The starting design was an 89-residue helical minibinder that lay with its first two helices against a nucleotide modification associated domain-containing protein from Oscillospiraceae. All structures and binding outcomes described here were computed, and none was measured.

Target sequence: MVWESKKHVVPRLDYFENQGVMTGSKEFPRVDHMIDEFRYKLETVGESIKGYVWHGPYCYNYCRDNGQIKAEAEFPLTKEGTDEIFHWLEEMYTVMERESRVGN

Starting binder sequence: SLNLSDEELAIKLAPAVINAFYGDEESLADAQRDVNKLKKAGVDSKRLDKIWKIAKKKAMKVKNHKSMTPEEALKLAIKIALKAIKAVN

Folding the sequences together gives this model.
């Protein structure tokens, strides 16, 4: 289990229905967050929620411009879609935490 | 408390400076988050706030950030951070 609950990771559906954009992060164990960190962005795009994940510490715009976005995914703009985002983030954190050990 | 040399602090502050090159609300929020993490790690908050105010202002004036390589952006960010640190010393 990567997070204790969805509550502090993924906003409620109405945030996305109001065209909300957010970023979040999670430290990798025993890794200086100024060297590497799990980072994600969620935003509404049309009738979907788009998610992006990358290795920090740089912002989305920097990583997008430099081809450093690890993965993207698209989810339905629904309550169930927000649950799918949470599981996807858990999966990506697990993968990227493993990468932080090898690439450190 | 965390005692960093000026150079070590400049390196640790560089990601926030790079984020501030973009200047949009979201990028600046990410930058501030990184600064706040340094406060939590033990860097003196009052000193860091003064440094960040100067460094952020200089960073937002950079207009050619999209044409820089990652290495160029990092070198400039460290230089900006170091100048801000020296200005506060």
């Amino acid at each position: 289990m990567v997070w204790e609950s969805k509550k502090h990771v993924v906003p409620r559906l109405d945030y996305f229905e109001n065209q909300g954009v957010m970023t979040g992060s999670k430290e990798f164990p025993r890794v200086d967050h100024m060297i590497d960190e799990f980072r994600y962005k969620l935003e509404t795009v049309g009738e979907s929620i788009k998610g992006y994940v990358w290795h920090g510490p740089y912002c989305y715009n920097y990583c997008r411009d430099n081809g450093q976005i690890k993965a993207e995914a698209e989810f339905p703009l629904t309550k169930e879609g927000t649950d799918e985002i949470f599981h996807w983030l858990e999966e990506m954190y697990t993968v990227m935490e493993r990468e932080s050990r090898v690439g450190n | 408390s965390l005692n960093l040399s000026d150079e070590e602090l400049a390196i640790k502050l560089a990601p926030a400076v790079i984020n501030a090159f973009y200047g949009d609300e979201e990028s600046l929020a990410d930058a501030q988050r990184d600064v706040n993490k340094l406060k939590k790690a033990g860097v003196d908050s009052k000193r860091l706030d003064k440094i960040w105010k100067i460094a952020k202002k200089k960073a937002m004036k950079v207009k050619n950030h999209k044409s820089m390589t990652p290495e160029e952006a990092l070198k400039l960010a460290i230089k900006i951070a170091l100048k801000a640190i020296k200005a506060v010393n």

On the binder's first helix, Pro15, Ile18, Asn19 and Tyr22 covered the target's stretch from Pro57 to Tyr62. The second helix presented mostly charged side chains to the target's strand residues Thr23, Arg39 and Lys41 and to its loop residues His33 and Glu37. Each round mutated the working design, meaning the best binder so far, and was judged against it.

Round 1 tried E26S on the second helix, where Glu26 formed a salt bridge with the target's Lys41. Computed binding stayed about level, and the working design was unchanged. Ser26 only grazed the target's Thr23, so the bridge seemed dispensable, as ion pairs exposed to water often are.

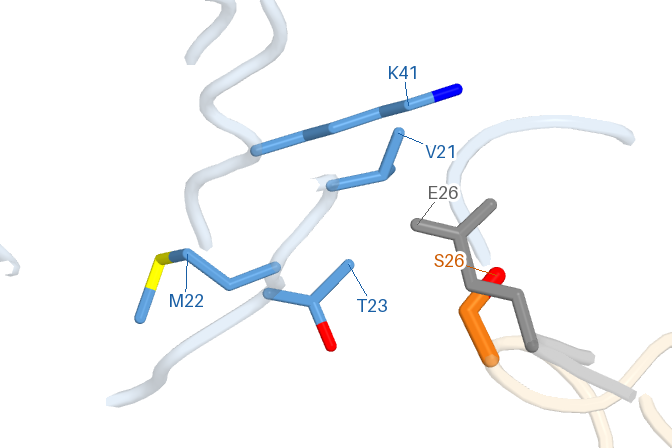
E26S, with the old side chain in gray, the new one in orange, and target residues including Thr23 and Lys41 in blue. The close-ups each come from a single predicted structure, whose polar contacts are dashed; some don't hold up in repeat predictions, and the text doesn't count them.

In round 2, I18G removed a first-helix side chain that rested against the target's Tyr58 and Tyr62. The variant was expected to be a weaker binder and was dropped. It could not be placed on the target with confidence. Glycine offers the aromatic rings almost no hydrophobic surface and also destabilizes helices, and either effect could have been responsible.

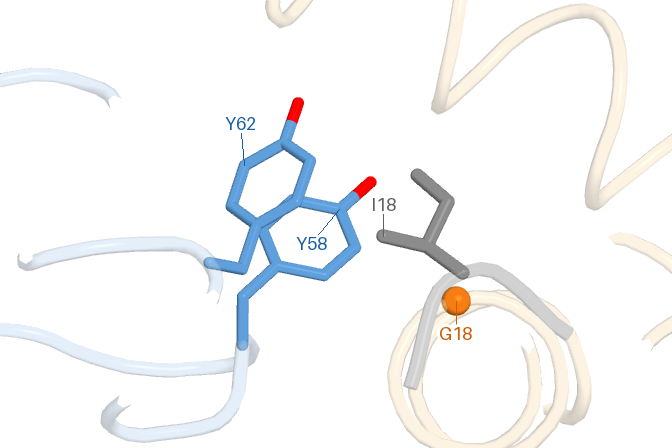
I18G beside the target's Tyr58 and Tyr62.

Round 3 combined K12M/K37R/K66Y. Lys12 paired with the target's Asp32, and the loop residue Lys66 brushed its Asp65. Lys37 lay against the target's His33 and bridged to its Glu37, close to its like-charged Arg39. The combination ranked lower and was discarded. No reliable pose emerged, and the loss could not be assigned to any one mutation.

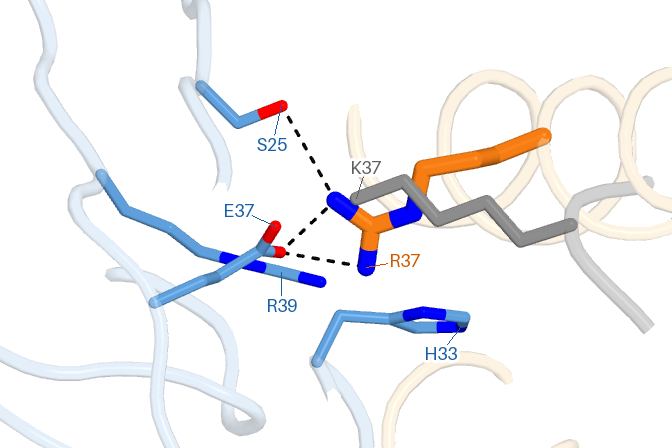
K37R among the target's Ser25, His33, Glu37 and Arg39.

K12I/E26Y/D30N followed in round 4. Lys12 and Glu26 held salt bridges to the target's Asp32 and Lys41, while Asp30 hydrogen-bonded to its Thr23 and leaned on its Cys59. The mutations were predicted to be harmful together and were not kept. The binder's placement became uncertain. Removing several charges at once may have spoiled the electrostatic match, although the Glu26 charge alone had been expendable.

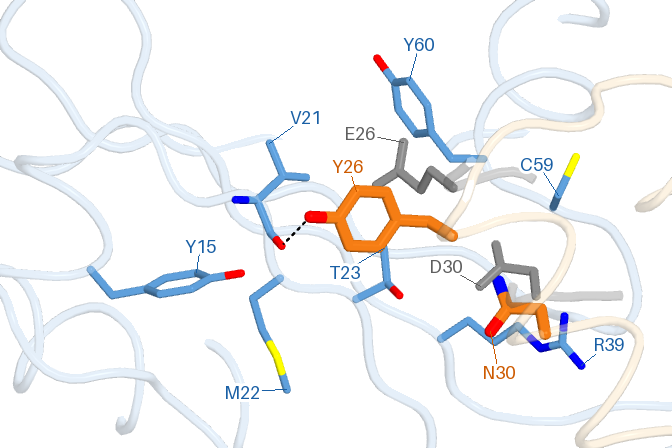
E26Y/D30N near the target's Val21, Thr23, Arg39 and Cys59.

Round 5 made D24A in the loop between the first two helices, where Asp24 hydrogen-bonded to the target's Asn61. The modelled interface improved, and this became the working design. Ala24 made only glancing contact with Asn61, while the binder's Arg33 gained a hydrogen bond to the backbone of the target's Thr23. A small shift in seating may have helped, but the local contacts did not explain the gain.

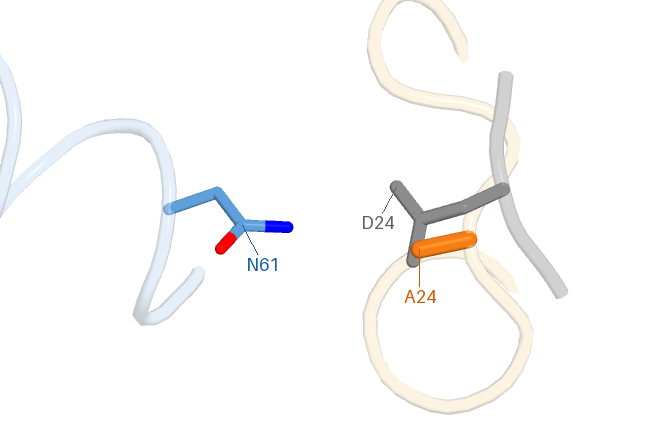
D24A next to the target's Asn61.

Round 6 tested K37L. Lys37 now hydrogen-bonded to the target's Ser25, besides touching its His33, pairing with its Glu37 and lying near its Arg39. Computed binding went down, so lysine stayed. The leucine variant had no dependable pose. Leucine can form neither a salt bridge nor a side-chain hydrogen bond, and those losses probably outweighed any relief from repulsion by Arg39.

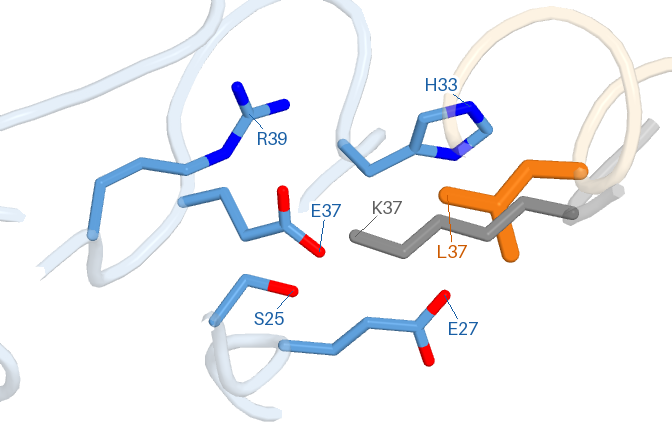
K37L with the target's Ser25, His33, Glu37 and Arg39.

Round 7 paired K12Y/D34N. Lys12 bridged to the target's Asp32, while Asp34 bridged to the target's Arg39 but also sat near its negatively charged Glu37. The variant was expected to be a much stronger binder and became the working design. Asn34 hydrogen-bonded to the target's Arg39 and to the backbone of its Pro57, whereas Tyr12 made no lasting contact. The binder's Arg33 took over bonding to the target's Ser25 from Lys37, and its Lys40 paired with the target's Glu27. A neutral amide plausibly suited this spot because it avoids repelling Glu37 and can donate a hydrogen bond, though neither mutation was tested alone.

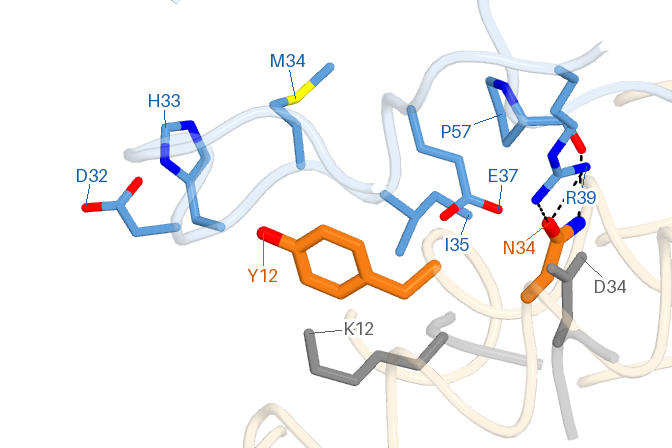
K12Y/D34N with the target's Asp32, Met34, Glu37, Arg39 and Pro57.

In round 8, E71S/I78T/K83E altered fourth-helix residues that had no steady contact with the target. The set was predicted to be harmless but brought no gain, and was left behind. The new side chains also stayed clear of the target, which probably explained the tolerance, although the binder's Arg33 lost its bond to the target's Ser25.

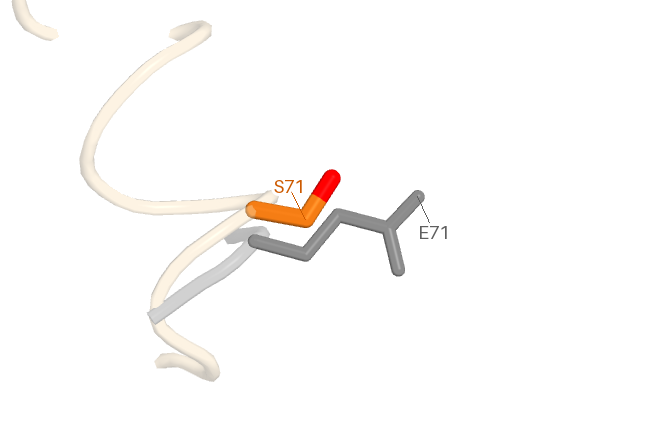
E71S, with no target residue near enough to be drawn.

Round 9 introduced S27I/N34D/P70L. Ser27 rested on the target's Cys59, Asn34 bonded to its Arg39 and Pro57, and Pro70 skimmed its Tyr62 and Asn66. The variant ranked far lower and was rejected. It had no trustworthy pose. Restoring the negative charge near the target's Glu37 was a plausible cause, but so was crowding from the bulkier Ile27 or Leu70.

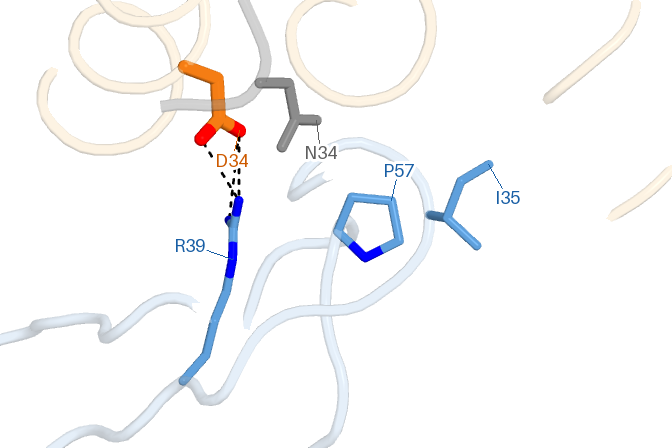
N34D near the target's Ile35, Arg39 and Pro57.

Round 10 made L74I on the fourth helix, where Leu74 just reached the target's Tyr58. The modelled interface was about as good as before, and leucine was retained. Ile74 touched Tyr58 just as lightly, suggesting that branching mattered little at this margin. The bond from the binder's Arg33 to the target's Ser25 again disappeared without evident cost.

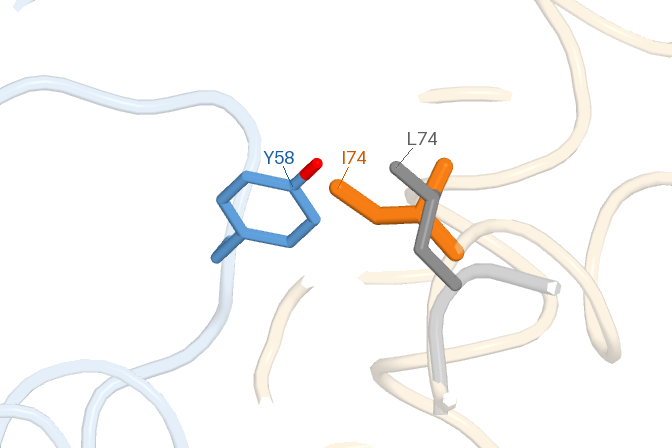
L74I beside the target's Tyr58.

Y22K/A24Q/K66R came in round 11. Tyr22 lay across the target's Cys59, Asn61 and Tyr62 and hydrogen-bonded to its Asp65. Ala24 grazed the target's Asn61, and Lys66 sat near its like-charged Arg64. Computed binding fell sharply, and the working design stood. Lys22 still touched Asn61 and Tyr62 and formed a salt bridge with Asp65, but no longer covered Cys59. Gln24 bonded to Asn61, Arg66 made no steady contact, and the binder's Lys40 lost the target's Glu27. The new polar links may have been poor compensation for a broad aromatic ring, though the mutations were not separated.

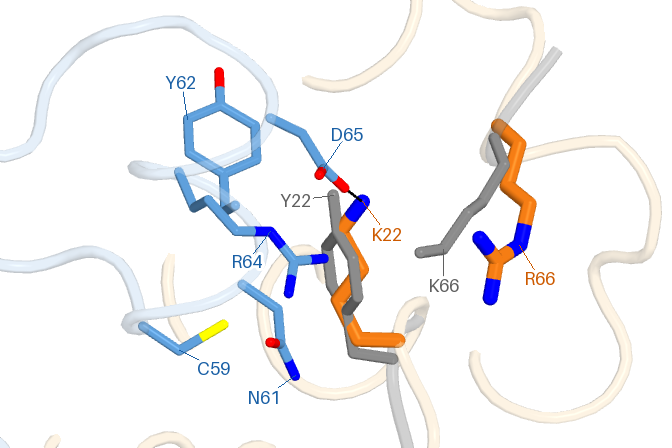
Y22K/K66R with the target's Cys59, Asn61, Tyr62, Arg64 and Asp65.

Round 12 applied P15N/I18A/S27A. Pro15 sat against the target's Pro57 and Tyr58, Ile18 against its Tyr58 and Tyr62, and Ser27 against its Cys59. The mutations were predicted to be very harmful as a group and were abandoned. No confident placement was found. As in round 2, shrinking Ile18 probably stripped hydrophobic cover from the target's tyrosines, and a polar Asn15 may have compounded that.

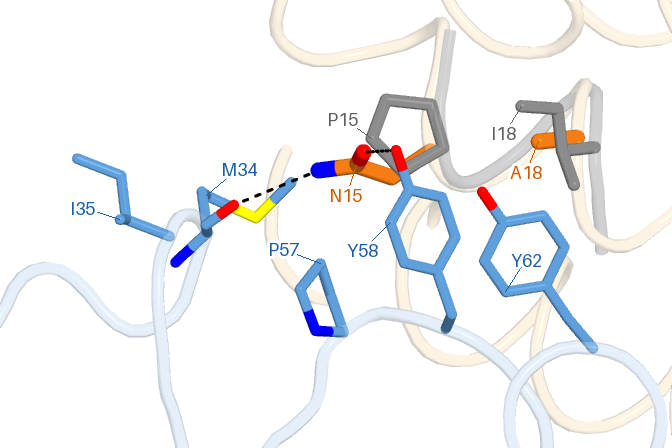
P15N/I18A facing the target's Met34, Pro57, Tyr58 and Tyr62.

Round 13 tried N3K near the binder's amino terminus, where Asn3 made no persistent contact. The variant ranked about the same and was not adopted. Lys3 likewise stayed off the target, so its charge presumably had little to act on.

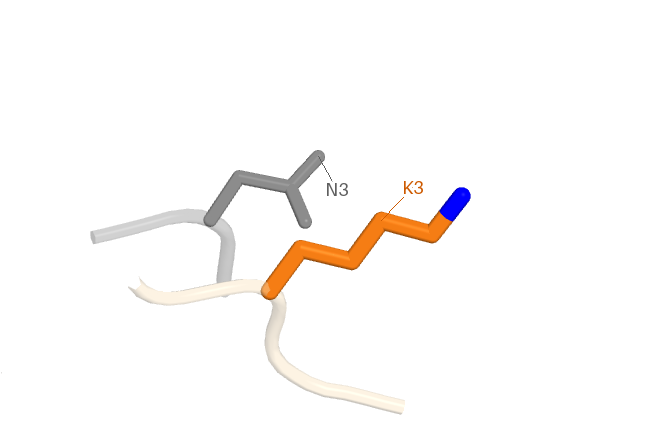
N3K, with no target residue within drawing distance.

Round 14 brought I11K/A24D/A73L. Ile11 and Ala73 had no steady partners on the target, and Ala24 lightly touched its Asn61. Computed binding went up, and the variant became the working design. Leu73 reached from the fourth helix to the target's Tyr62, Asp24 recovered its bond to the target's Asn61, and Lys11 made no steady contact. The binder's Pro70 settled against the target's Asn66, its Arg33 traded the target's Thr23 for a salt bridge with Glu37, and its Tyr22 lost the bond to the target's Asp65. Added hydrophobic cover on Tyr62 was an attractive but unproven explanation. Since alanine had outperformed aspartate in round 5, Asp24 may simply have been carried along.

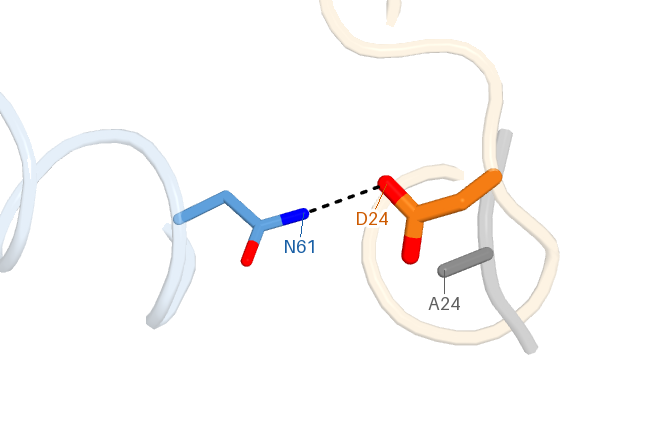
A24D next to the target's Asn61.

In round 15, K66N replaced a lysine that now bridged to the target's Asp65 while lying near its Arg64. Predicted binding hardly moved, so Lys66 remained. Asn66 only brushed Asp65, and losing an attraction together with a repulsion may have roughly balanced out.

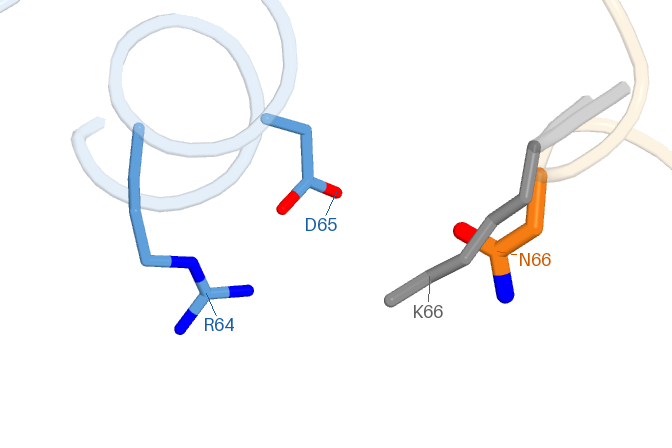
K66N near the target's Arg64 and Asp65.

Round 16 tested Y22H/E26F. Tyr22 covered the target's Cys59, Asn61 and Tyr62, while Glu26 lay against its Thr23 and Lys41 and paired with the latter. The modelled interface deteriorated, and neither mutation was kept. His22 no longer reached Tyr62, and Phe26 rested on the target's Val21 and Thr23. The binder's Arg33 moved from the target's Glu37 back to Thr23, and its Tyr12 lost a bond to the target's Asp32. Given the earlier tolerance of Ser26, the smaller ring at position 22 was a reasonable suspect, although a bulky Phe26 could have disturbed the fit too.

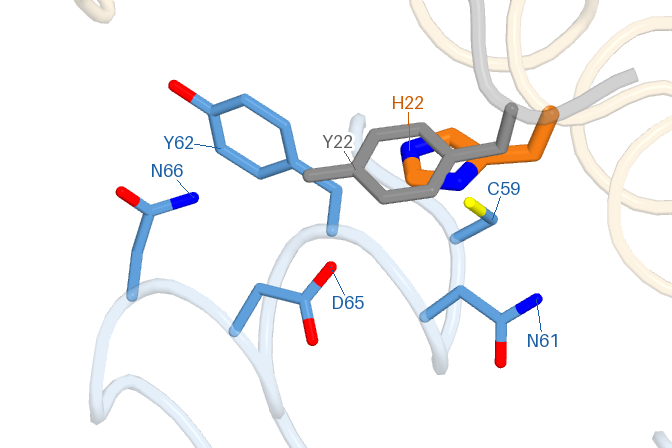
Y22H with the target's Cys59, Asn61, Tyr62 and Asp65.

Round 17 combined Y12H/R33Y. In this working design, Tyr12 hydrogen-bonded to the target's Asp32 and lay on its Met34. Arg33 bonded to the target's Ser25, bridged to its Glu37 and pressed against its like-charged Arg39. The variant was expected to be a much weaker binder and was set aside. His12 kept only Met34, while Tyr33 touched Ser25, Glu37 and Arg39 and hydrogen-bonded to the first two. These contacts, and new hydrogen bonds elsewhere, apparently could not make up for losses that included the salt bridge and the Asp32 bond.

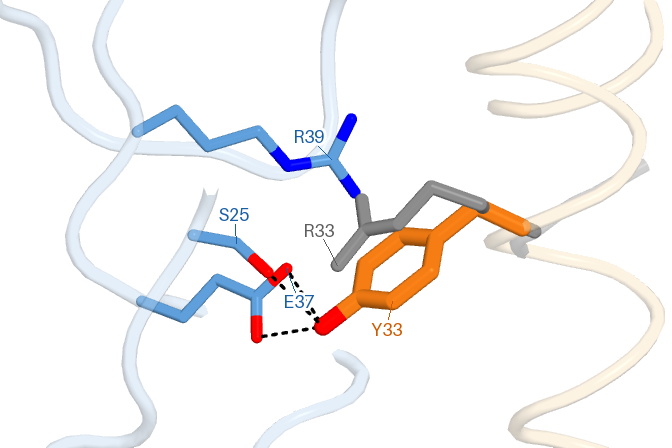
R33Y among the target's Ser25, Glu37 and Arg39.

Round 18 changed the same arginine alone with R33F, removing the side chain that met the target's Ser25, Glu37 and Arg39. This ranked lower, and arginine stayed. Phe33 lay along the target's Thr23, Gly24, Ser25 and Arg39 without polar bonds, and the binder's Tyr12 lost its bond to the target's Asp32. Both aromatic replacements had given up the charge pairing with Glu37, suggesting that this site preferred a positive side chain despite the nearby Arg39.

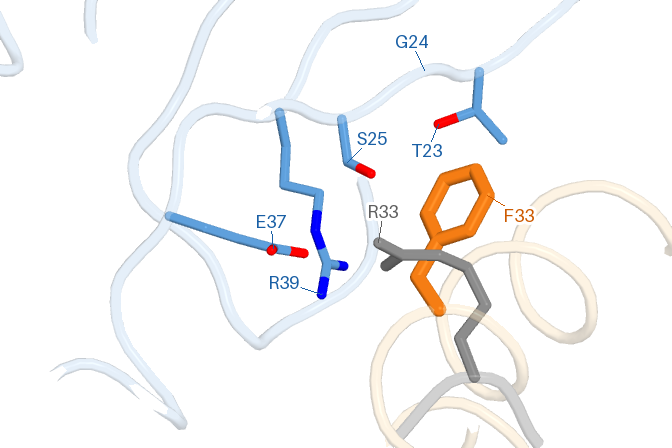
R33F beside the target's Thr23, Gly24, Ser25, Glu37 and Arg39.

Round 19 made N19K/D30K/L74M. Asn19 hydrogen-bonded to the backbone of the target's Pro57 and Cys59 and nestled against its Tyr58 and Cys59. Asp30 paired with the target's Arg39 and touched its Cys59, and Leu74 grazed its Tyr58. Computed binding dropped steeply, and the mutations were discarded. No pose could be trusted. Lysine probably could not reproduce the compact amide's backbone bonds at position 19, and at position 30 it would turn attraction to Arg39 into repulsion, but their separate effects were unknown.

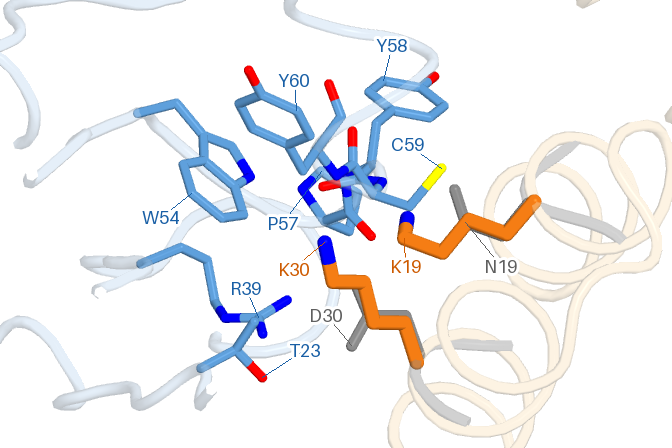
N19K/D30K laid onto the earlier design's pose, near the target's Arg39, Pro57, Tyr58 and Cys59.

The best design overall came from round 14 and differed from the start by I11K/K12Y/D34N/A73L, with position 24 back at aspartate. It had a confidently modelled interface and was expected to be a much stronger binder than the starting design.

Final binder sequence: SLNLSDEELAKYLAPAVINAFYGDEESLADAQRNVNKLKKAGVDSKRLDKIWKIAKKKAMKVKNHKSMTPEELLKLAIKIALKAIKAVN

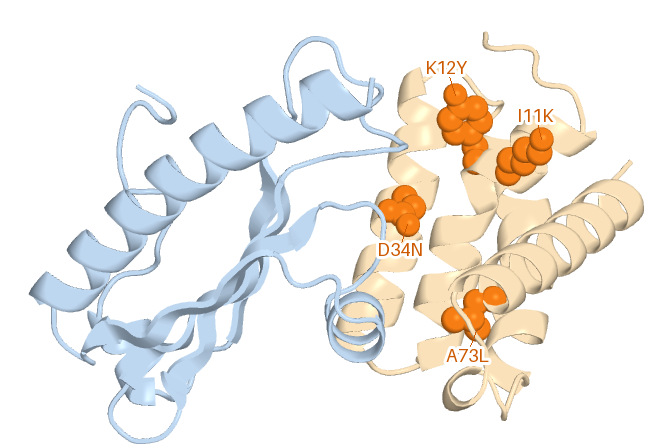
The whole final complex, with the target pale blue, the binder pale orange, and side chains that differ from the start as orange spheres.

Against this target, the predictions favored hydrophobic cover over its Pro57 to Tyr62 stretch, supplied by the binder's Pro15, Ile18, Tyr22 and Leu73. Compact amides at binder positions 19 and 34 bonded to the backbone of that stretch, while Tyr12, Leu38 and Ala41 covered the target's Met34. On the second helix, the favored pattern was positive Arg33 and Lys37 facing the target's Glu37, negative Asp30 facing its Arg39, and neutral Asn34 alongside. The evidence was firmest for Ile18, Arg33 and Lys37, each tested alone, and the other preferences rested on grouped mutations or modelled contacts. Binder positions 26 and 66 tolerated small polar residues, and position 24 did not need its hydrogen bond. The predictions argued against shrinking Ile18 or putting hydrophobic residues at positions 33 and 37, and more tentatively against replacing Tyr22, putting lysine at 19 or 30, or returning a negative charge to 34.